Side-chain replacements in a minibinder against a Mur ligase domain

The target was a Mur ligase C-terminal domain-containing protein from a Deltaproteobacteria bacterium.

Target sequence: MHWACSSWRPRSESGGRKGRRQSRSSVGEPHGVVVIDDFAHHPTAVAGTLAALRLRYPERRLRAVFEPRSNTSRRRVFQEDFCRALASADDVVLAEPFTKASDPIPAEERLDPEQIVAELVRRGVPARLMPGAPAIRDYLVESARSGDVIAVMSNGAFGGLPALVAEALGARPPDG

Starting binder, 73 residues: DDEDSEEQIELFLEILKLLRELGVKREDYTIYGKKKGNKRHFGIDFKTYPPSDHPFTKENMKEIIKKLKKKLQ

A model of the two together, with the target as the first chain:
């Protein structure tokens, strides 16, 4: 997947080529909404991404969209760390990962996304658990406000969600 | 107020557990919660839901739980 170059550049001011590690990339700003595609999937990385965006956009609503995809991000032991990291956003959309029949993680040791939603709400952060990228796209487009920063965080393509949201927001008619 | 909040969370999680036991597929609904003032509101939106949110109060969650448990019998 390729899209617009981010404003983030580690040390390469000479060639304009960004590195192949974690990247924070802007997809676009349709209707004054910033959409960020980020490869964060560990609680420390999620916290770092949200902290950086809060510093860059201190007055904007920061919306975190997270896909728990890796074996690490699907474990219960990291659940509280994810709650703390995600709680720095103004609201959270959590994707339901697909269940694997032969998942090596025992069921009682798996991250429970329903409990993450409940815990975020207990902390005062609005939260939503949704089945996947198409539902999340539709929700983000319906609920977006001018000035929003949407951080889409996954260690994969997230079904192409960052581009889908940017395209759908660009096609949305102006409010009457 | 904090005690009421914790009960609301427990009731909501029980509803979700009962939906799973009834075989409702996770792909057919979303869950959400938010804080409005000093109150927490939880809700479930099904794929064919009406346009407005249906936040659960503590009272209606207890009623919902009773109805769901009857369906499991």
């Amino acid at each position: 997947m390729h899209w617009a170059c981010s404003s983030w550049r580690p040390r390469s001011e000479s060639g304009g080529r960004k590195g192949r590690r974690q990247s924070r990339s802007s997809v676009g700003e349709p209707h004054g909404v910033v959409v960020i595609d980020d490869f964060a999937h560990h609680p420390t990385a999620v916290a770092g991404t949200l902290a950086a965006l809060r510093l860059r956009y201190p007055e904007r609503r920061l919306r975190a969209v997270f896909e728990p995809r890796s074996n690490t991000s699907r474990r219960r032991v990291f659940q509280e760390d994810f709650c703390r990291a995600l709680a720095s956003a103004d609201d959270v959309v959590l994707a339901e990962p697909f269940t694997k029949a032969s998942d090596p993680i025992p069921a009682e040791e798996r991250l429970d996304p329903e409990q993450i939603v409940a815990e975020l709400v207990r902390r005062g952060v609005p939260a939503r658990l949704m089945p996947g990228a198409p539902a999340i796209r539709d929700y983000l487009v319906e609920s977006a406000r001018s000035g929003d920063v949407i951080a889409v965080m996954s260690n994969g393509a997230f079904g192409g969600l960052p581009a889908l949201v940017a395209e759908a927001l660009g096609a949305r008619p102006p409010d009457g | 107020d904090d005690e009421d909040s914790e009960e609301q969370i427990e009731l909501f999680l029980e509803i979700l557990k009962l939906l799973r036991e009834l075989g409702v597929k996770r792909e057919d609904y979303t869950i959400y919660g938010k804080k409005k003032g000093n109150k927490r509101h939880f809700g479930i939106d099904f794929k064919t839901y009406p346009p407005s949110d249906h936040p659960f109060t503590k009272e209606n969650m207890k009623e919902i739980i009773k109805k769901l448990k009857k369906k499991l019998q």

All structures and binding outcomes here came from computation, and none was measured in an experiment.

The first mutant changed the binder from R to Q at position 26 and from D to S at position 45. Taken together, these replacements were predicted to make it bind less tightly than the starting design. Binder R26, in a loop, had formed salt bridges with target E96 and E114, while D45, on the second strand, had paired with target R128. The mutant could not be placed on the target with confidence. Neutral side chains cannot form salt bridges, which probably mattered, although the two losses could not be separated. The starting design remained the current lead.

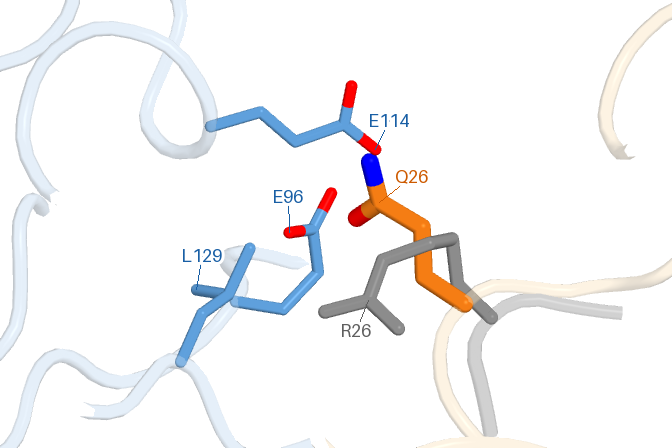
R to Q at position 26, overlaid on the earlier design's pose near target E96, E114 and L129, with the old side chain gray, the new one orange and target residues blue. Dashes in these pictures mark polar contacts in a single prediction; some don't hold up in repeat predictions, and the text doesn't count them.

The next mutant carried R to V at position 40, on the binder's second strand. It was predicted to bind far better. The arginine had lain against target V121 and R122 and hydrogen-bonded to their backbone, whereas valine touched only V121. The gain therefore came despite lost contacts. Valine suits a strand and a nonpolar neighbor, and it may also have helped to remove a positive charge from beside target R122. This mutant became the current lead.

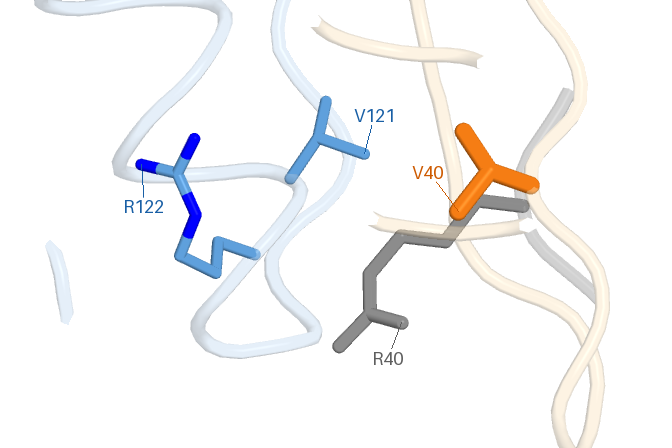
R to V at position 40, with target V121 and R122.

For I to T at position 31, on the binder's first strand, the computed verdict was strongly unfavorable. Isoleucine had packed against target E114, V117 and L129. Threonine kept the backbone hydrogen bond to L129 but lost the packing. In this setting, the smaller, more polar side chain apparently gave up nonpolar contact and gained nothing in return. The replacement was dropped.

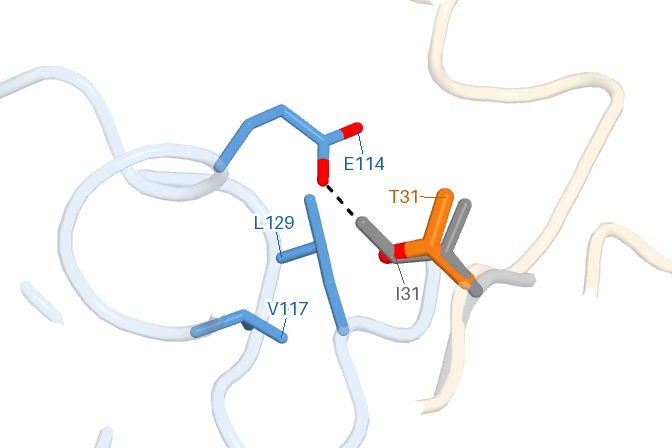
I to T at position 31, with target E114, V117 and L129.

Another mutant combined L to F at position 13, Y to L at position 29 and I to D at position 31. Its predicted binding fell far short of the current lead's, and no reliable pose emerged. Binder L13, on the first helix, had rested against target E114 and A118, while Y29, in a loop, had only grazed E114 and P131. Aspartate at 31 would put a negative charge beside target E114 and the nonpolar V117 and L129. That made it a plausible culprit, but the other replacements could have contributed. None was kept.

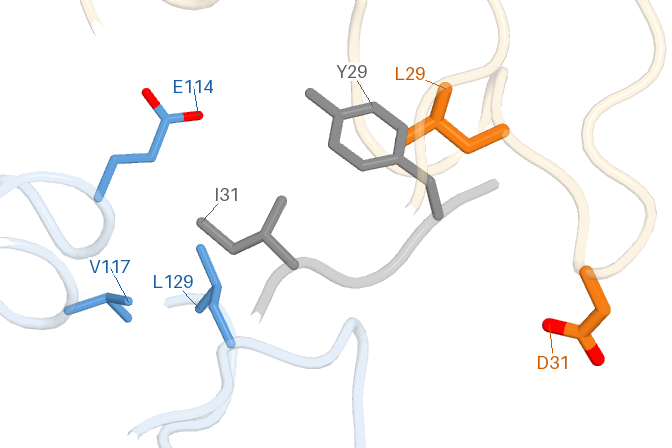
I to D at position 31 and Y to L at position 29, overlaid on the earlier design's pose near target E114, V117 and L129.

With E to R at position 6 and R to N at position 26, predicted affinity decreased relative to the current lead. Binder E6, on the first helix, had formed a salt bridge with target R122, but arginine, carrying the same charge as that partner, found no stable contact. At position 26, asparagine still touched target E96 but lost the salt bridge to it and the contact with L129. New contacts elsewhere, including binder I9 and F42 against target A118, did not make up the difference. Either broken charge pair could have explained the decline, and the current lead stayed.

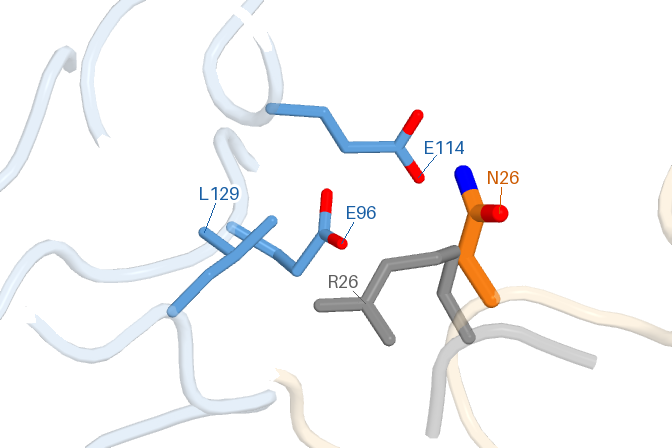
R to N at position 26, with target E96, E114 and L129.

A mutant with I to V at position 9 and L to F at position 16 was expected to come out far behind the current lead. Both positions lay on the binder's first helix and kept their partners, target R122 and E114 respectively. Binder E6, however, lost its hold on R122, while contacts appeared elsewhere, including binder Y49 against target A135. Shrinking one side chain and enlarging another may have altered how the helix sat, although the contacts did not show which was responsible. Both were discarded.

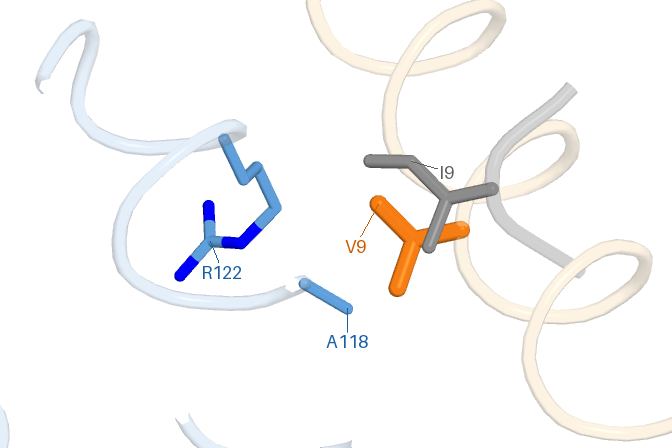
I to V at position 9, with target A118 and R122.

Taken alone, K to M at position 34 gave a binder predicted to hold the target about as tightly as the current lead did. On the binder's first strand, lysine and methionine both lay against target P126. Each offers a long nonpolar stretch to a proline ring, so the lysine's charge seemed to matter little. K34 was retained.

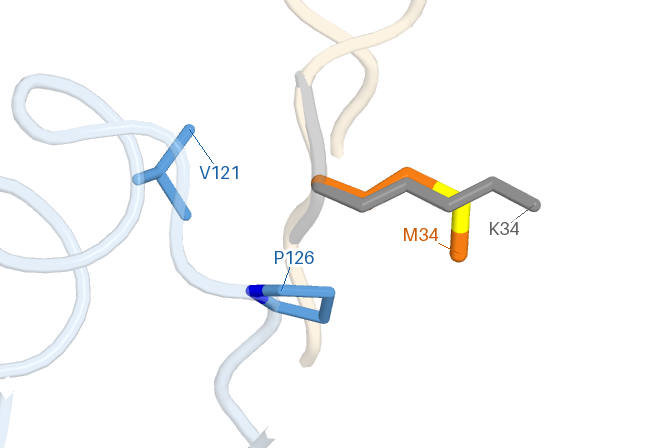
K to M at position 34, with target V121 and P126.

The following mutant paired I to T at position 31 with K to R at position 35, and it was predicted to bind far worse. Threonine again kept the backbone bond to target L129 and lost the side-chain packing. Further along the strand, binder K35 had only brushed target V121, R122 and G124, whereas arginine packed against G124 and hydrogen-bonded to the backbone of R122. These additions did not rescue a threonine replacement that had already fared poorly by itself. The current lead was unchanged.

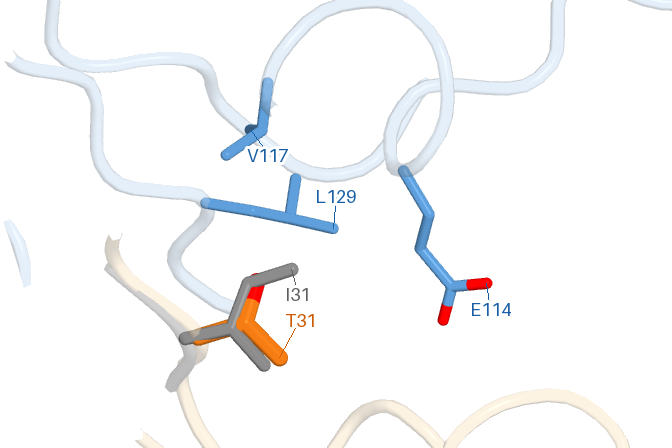
I to T at position 31, with target E114, V117 and L129.

For L to Q at position 16, the computed verdict was neutral. Glutamine lay against target E114 as leucine had, suggesting that this helix position did not require a strictly nonpolar side chain. Binder F12 and F42 gained contact with target A118, and binder K35 bonded to the backbone of target R122, without any clear benefit. The replacement was not carried forward.

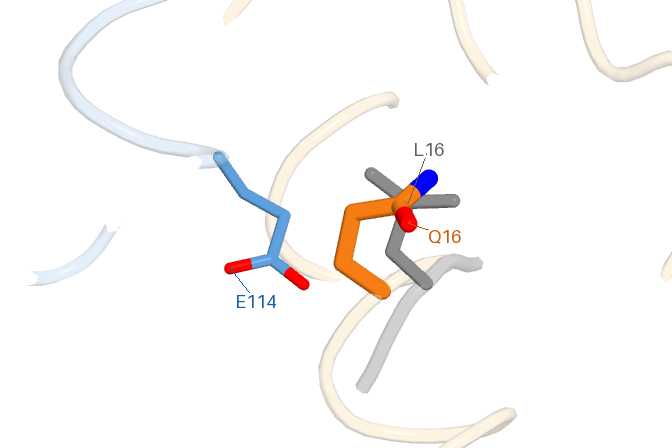
L to Q at position 16, with target E114.

The next mutant brought together L to V at position 16, T to S at position 30 and I to T at position 31. Its predicted binding outperformed the current lead's. Binder V16 still touched target E114, and S30, on the first strand, still touched target M130. This time T31 both packed against E114 and hydrogen-bonded to it, while keeping its backbone bond to L129. Binder R20 switched its salt bridge from target E114 to D112, and the contacts of K35 with the R122 backbone and F42 with A118 reappeared.

Perhaps the smaller side chains at 16 and 30 let the threonine hydroxyl reach a partner it had previously missed. This comparison alone could not divide the credit, and all three replacements entered the new current lead.

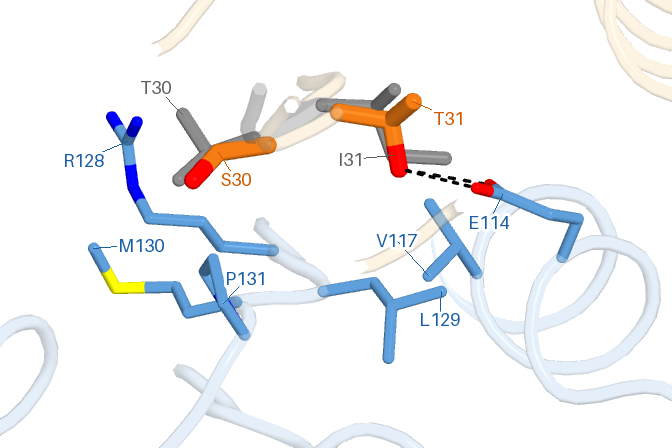
I to T at position 31 and T to S at position 30, with target residues including E114, V117, L129 and M130.

With Y to I at position 29, predicted affinity dropped sharply. The binder's tyrosine had only skimmed target E114 and P131, and isoleucine skimmed P131 alone, too little change to explain the result. Elsewhere, binder R20 lost its salt bridge to target D112, and K35 lost its bond to the R122 backbone. The tyrosine may have supported the binder's own shape and so positioned other residues. Y29 stayed.

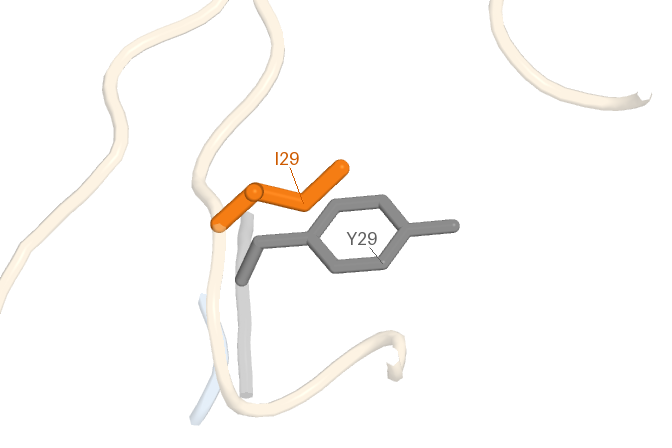
Y to I at position 29, with the old binder overlaid on the new pose and no target residue near enough to draw.

A mutant with S to R at position 30, V to H at position 40 and F to V at position 42 was expected to finish far behind the current lead. Binder S30 had touched target M130, V40 had touched V121, and F42, also on the second strand, had covered A118 and V121. No trustworthy pose was obtained. Larger polar groups facing nonpolar residues, together with the loss of an aromatic ring, could all have harmed the fit. None of the three was adopted.

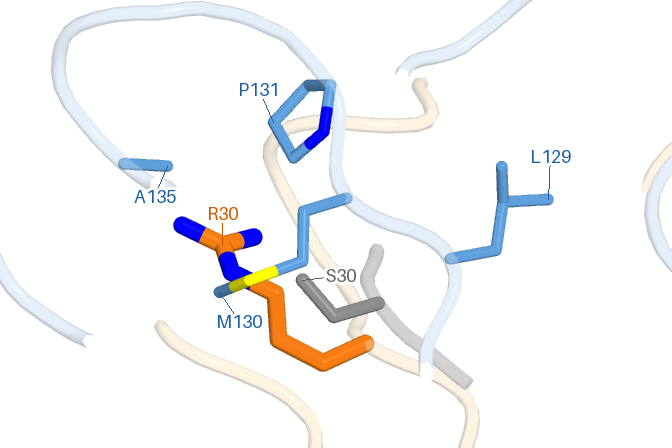
S to R at position 30, with target L129, M130, P131 and A135.

Taken alone, T to I at position 31 was predicted to loosen binding relative to the current lead. Isoleucine restored packing against target V117 and L129 and kept the backbone bond, but could not hydrogen-bond to E114. The pose shifted, and binder K35 lost its bond to the target R122 backbone. This reversal isolated position 31: threonine was preferred alongside V16 and S30, although isoleucine had been strongly preferred alongside L16 and T30. The better side chain appeared to depend on whether its surroundings allowed the hydrogen bond to E114. T31 was kept.

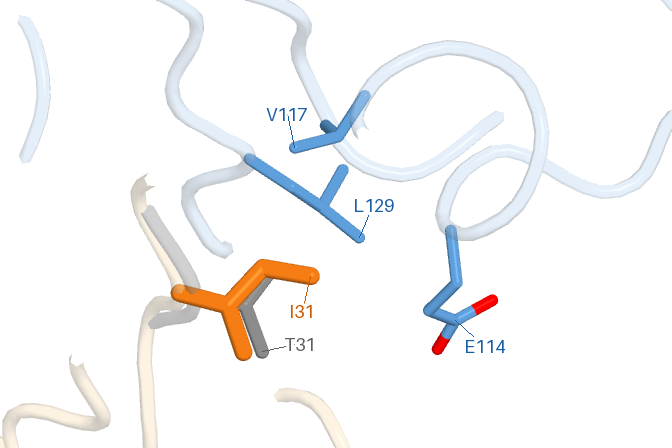
T to I at position 31, with target E114, V117 and L129.

Next came Y to F at position 32 together with D to E at position 53, a mutant predicted to bind better. On the binder's first strand, phenylalanine lay against target R128 just as tyrosine had. In a binder loop, D53 had made no lasting target contact, whereas E53 formed a salt bridge with R128. Glutamate's extra methylene probably provided the reach, although neither replacement was tried alone. Both passed into the current lead.

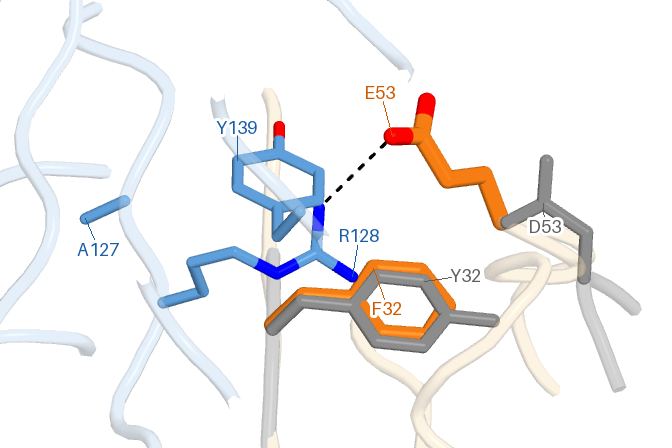
Y to F at position 32 and D to E at position 53, with target A127, R128 and Y139.

For F to L at position 42, the computed verdict was unfavorable. The binder's phenylalanine had covered target A118 and V121, but leucine made no consistent contact, presumably because it was too small to span the gap. Binder E53 also lost its salt bridge to target R128. New contacts from binder E10 to target R122 and from binder L13 to target A118 did not compensate, and F42 was retained.

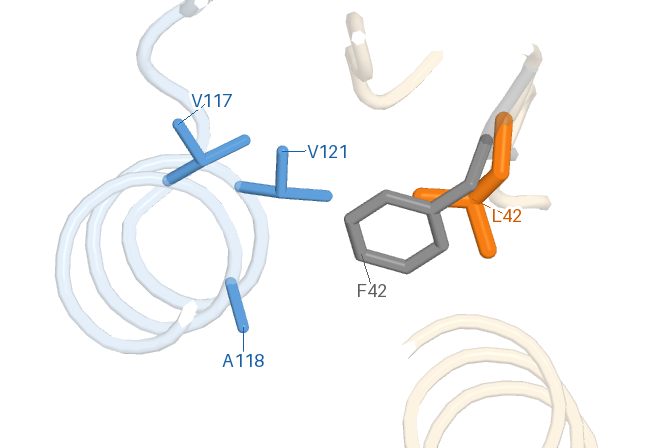
F to L at position 42, with target V117, A118 and V121.

The best design overall was therefore the one that had gained F32 and E53, on top of V16, S30, T31 and V40. It had a confidently modelled interface and was predicted to bind far better than the starting design.

Final binder: DDEDSEEQIELFLEIVKLLRELGVKREDYSTFGKKKGNKVHFGIDFKTYPPSEHPFTKENMKEIIKKLKKKLQ

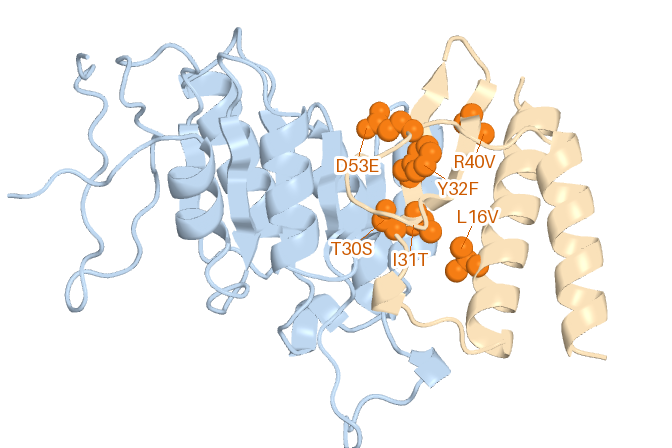
The whole final complex, with the target pale blue, the binder pale orange and side chains that differ from the start as orange spheres.

The predictions favored a binder whose first strand paired with the target's, through backbone hydrogen bonds from binder positions 31 and 33 to target L129 and A127. Beside that pairing, target A118 and V121 suited nonpolar side chains, with a compact valine at binder position 40 and a large phenylalanine at 42. At position 31, the predictions favored threonine bonded to target E114 when V16 and S30 accompanied it, and isoleucine in the original surroundings.

Around this core, the favored design matched charges: binder E6 with target R122, R20 with D112, R26 with E96 and E114, and D45 and E53 with R128. Support for these pairs came from modelled contacts and combined replacements, so their individual worth remained uncertain. Position 34 tolerated methionine, and position 16 tolerated glutamine. The predictions argued against arginine at 40, leucine at 42, isoleucine in place of Y29 and an unpartnered threonine at 31, and more tentatively against aspartate at 31 or breaking the charge pairs.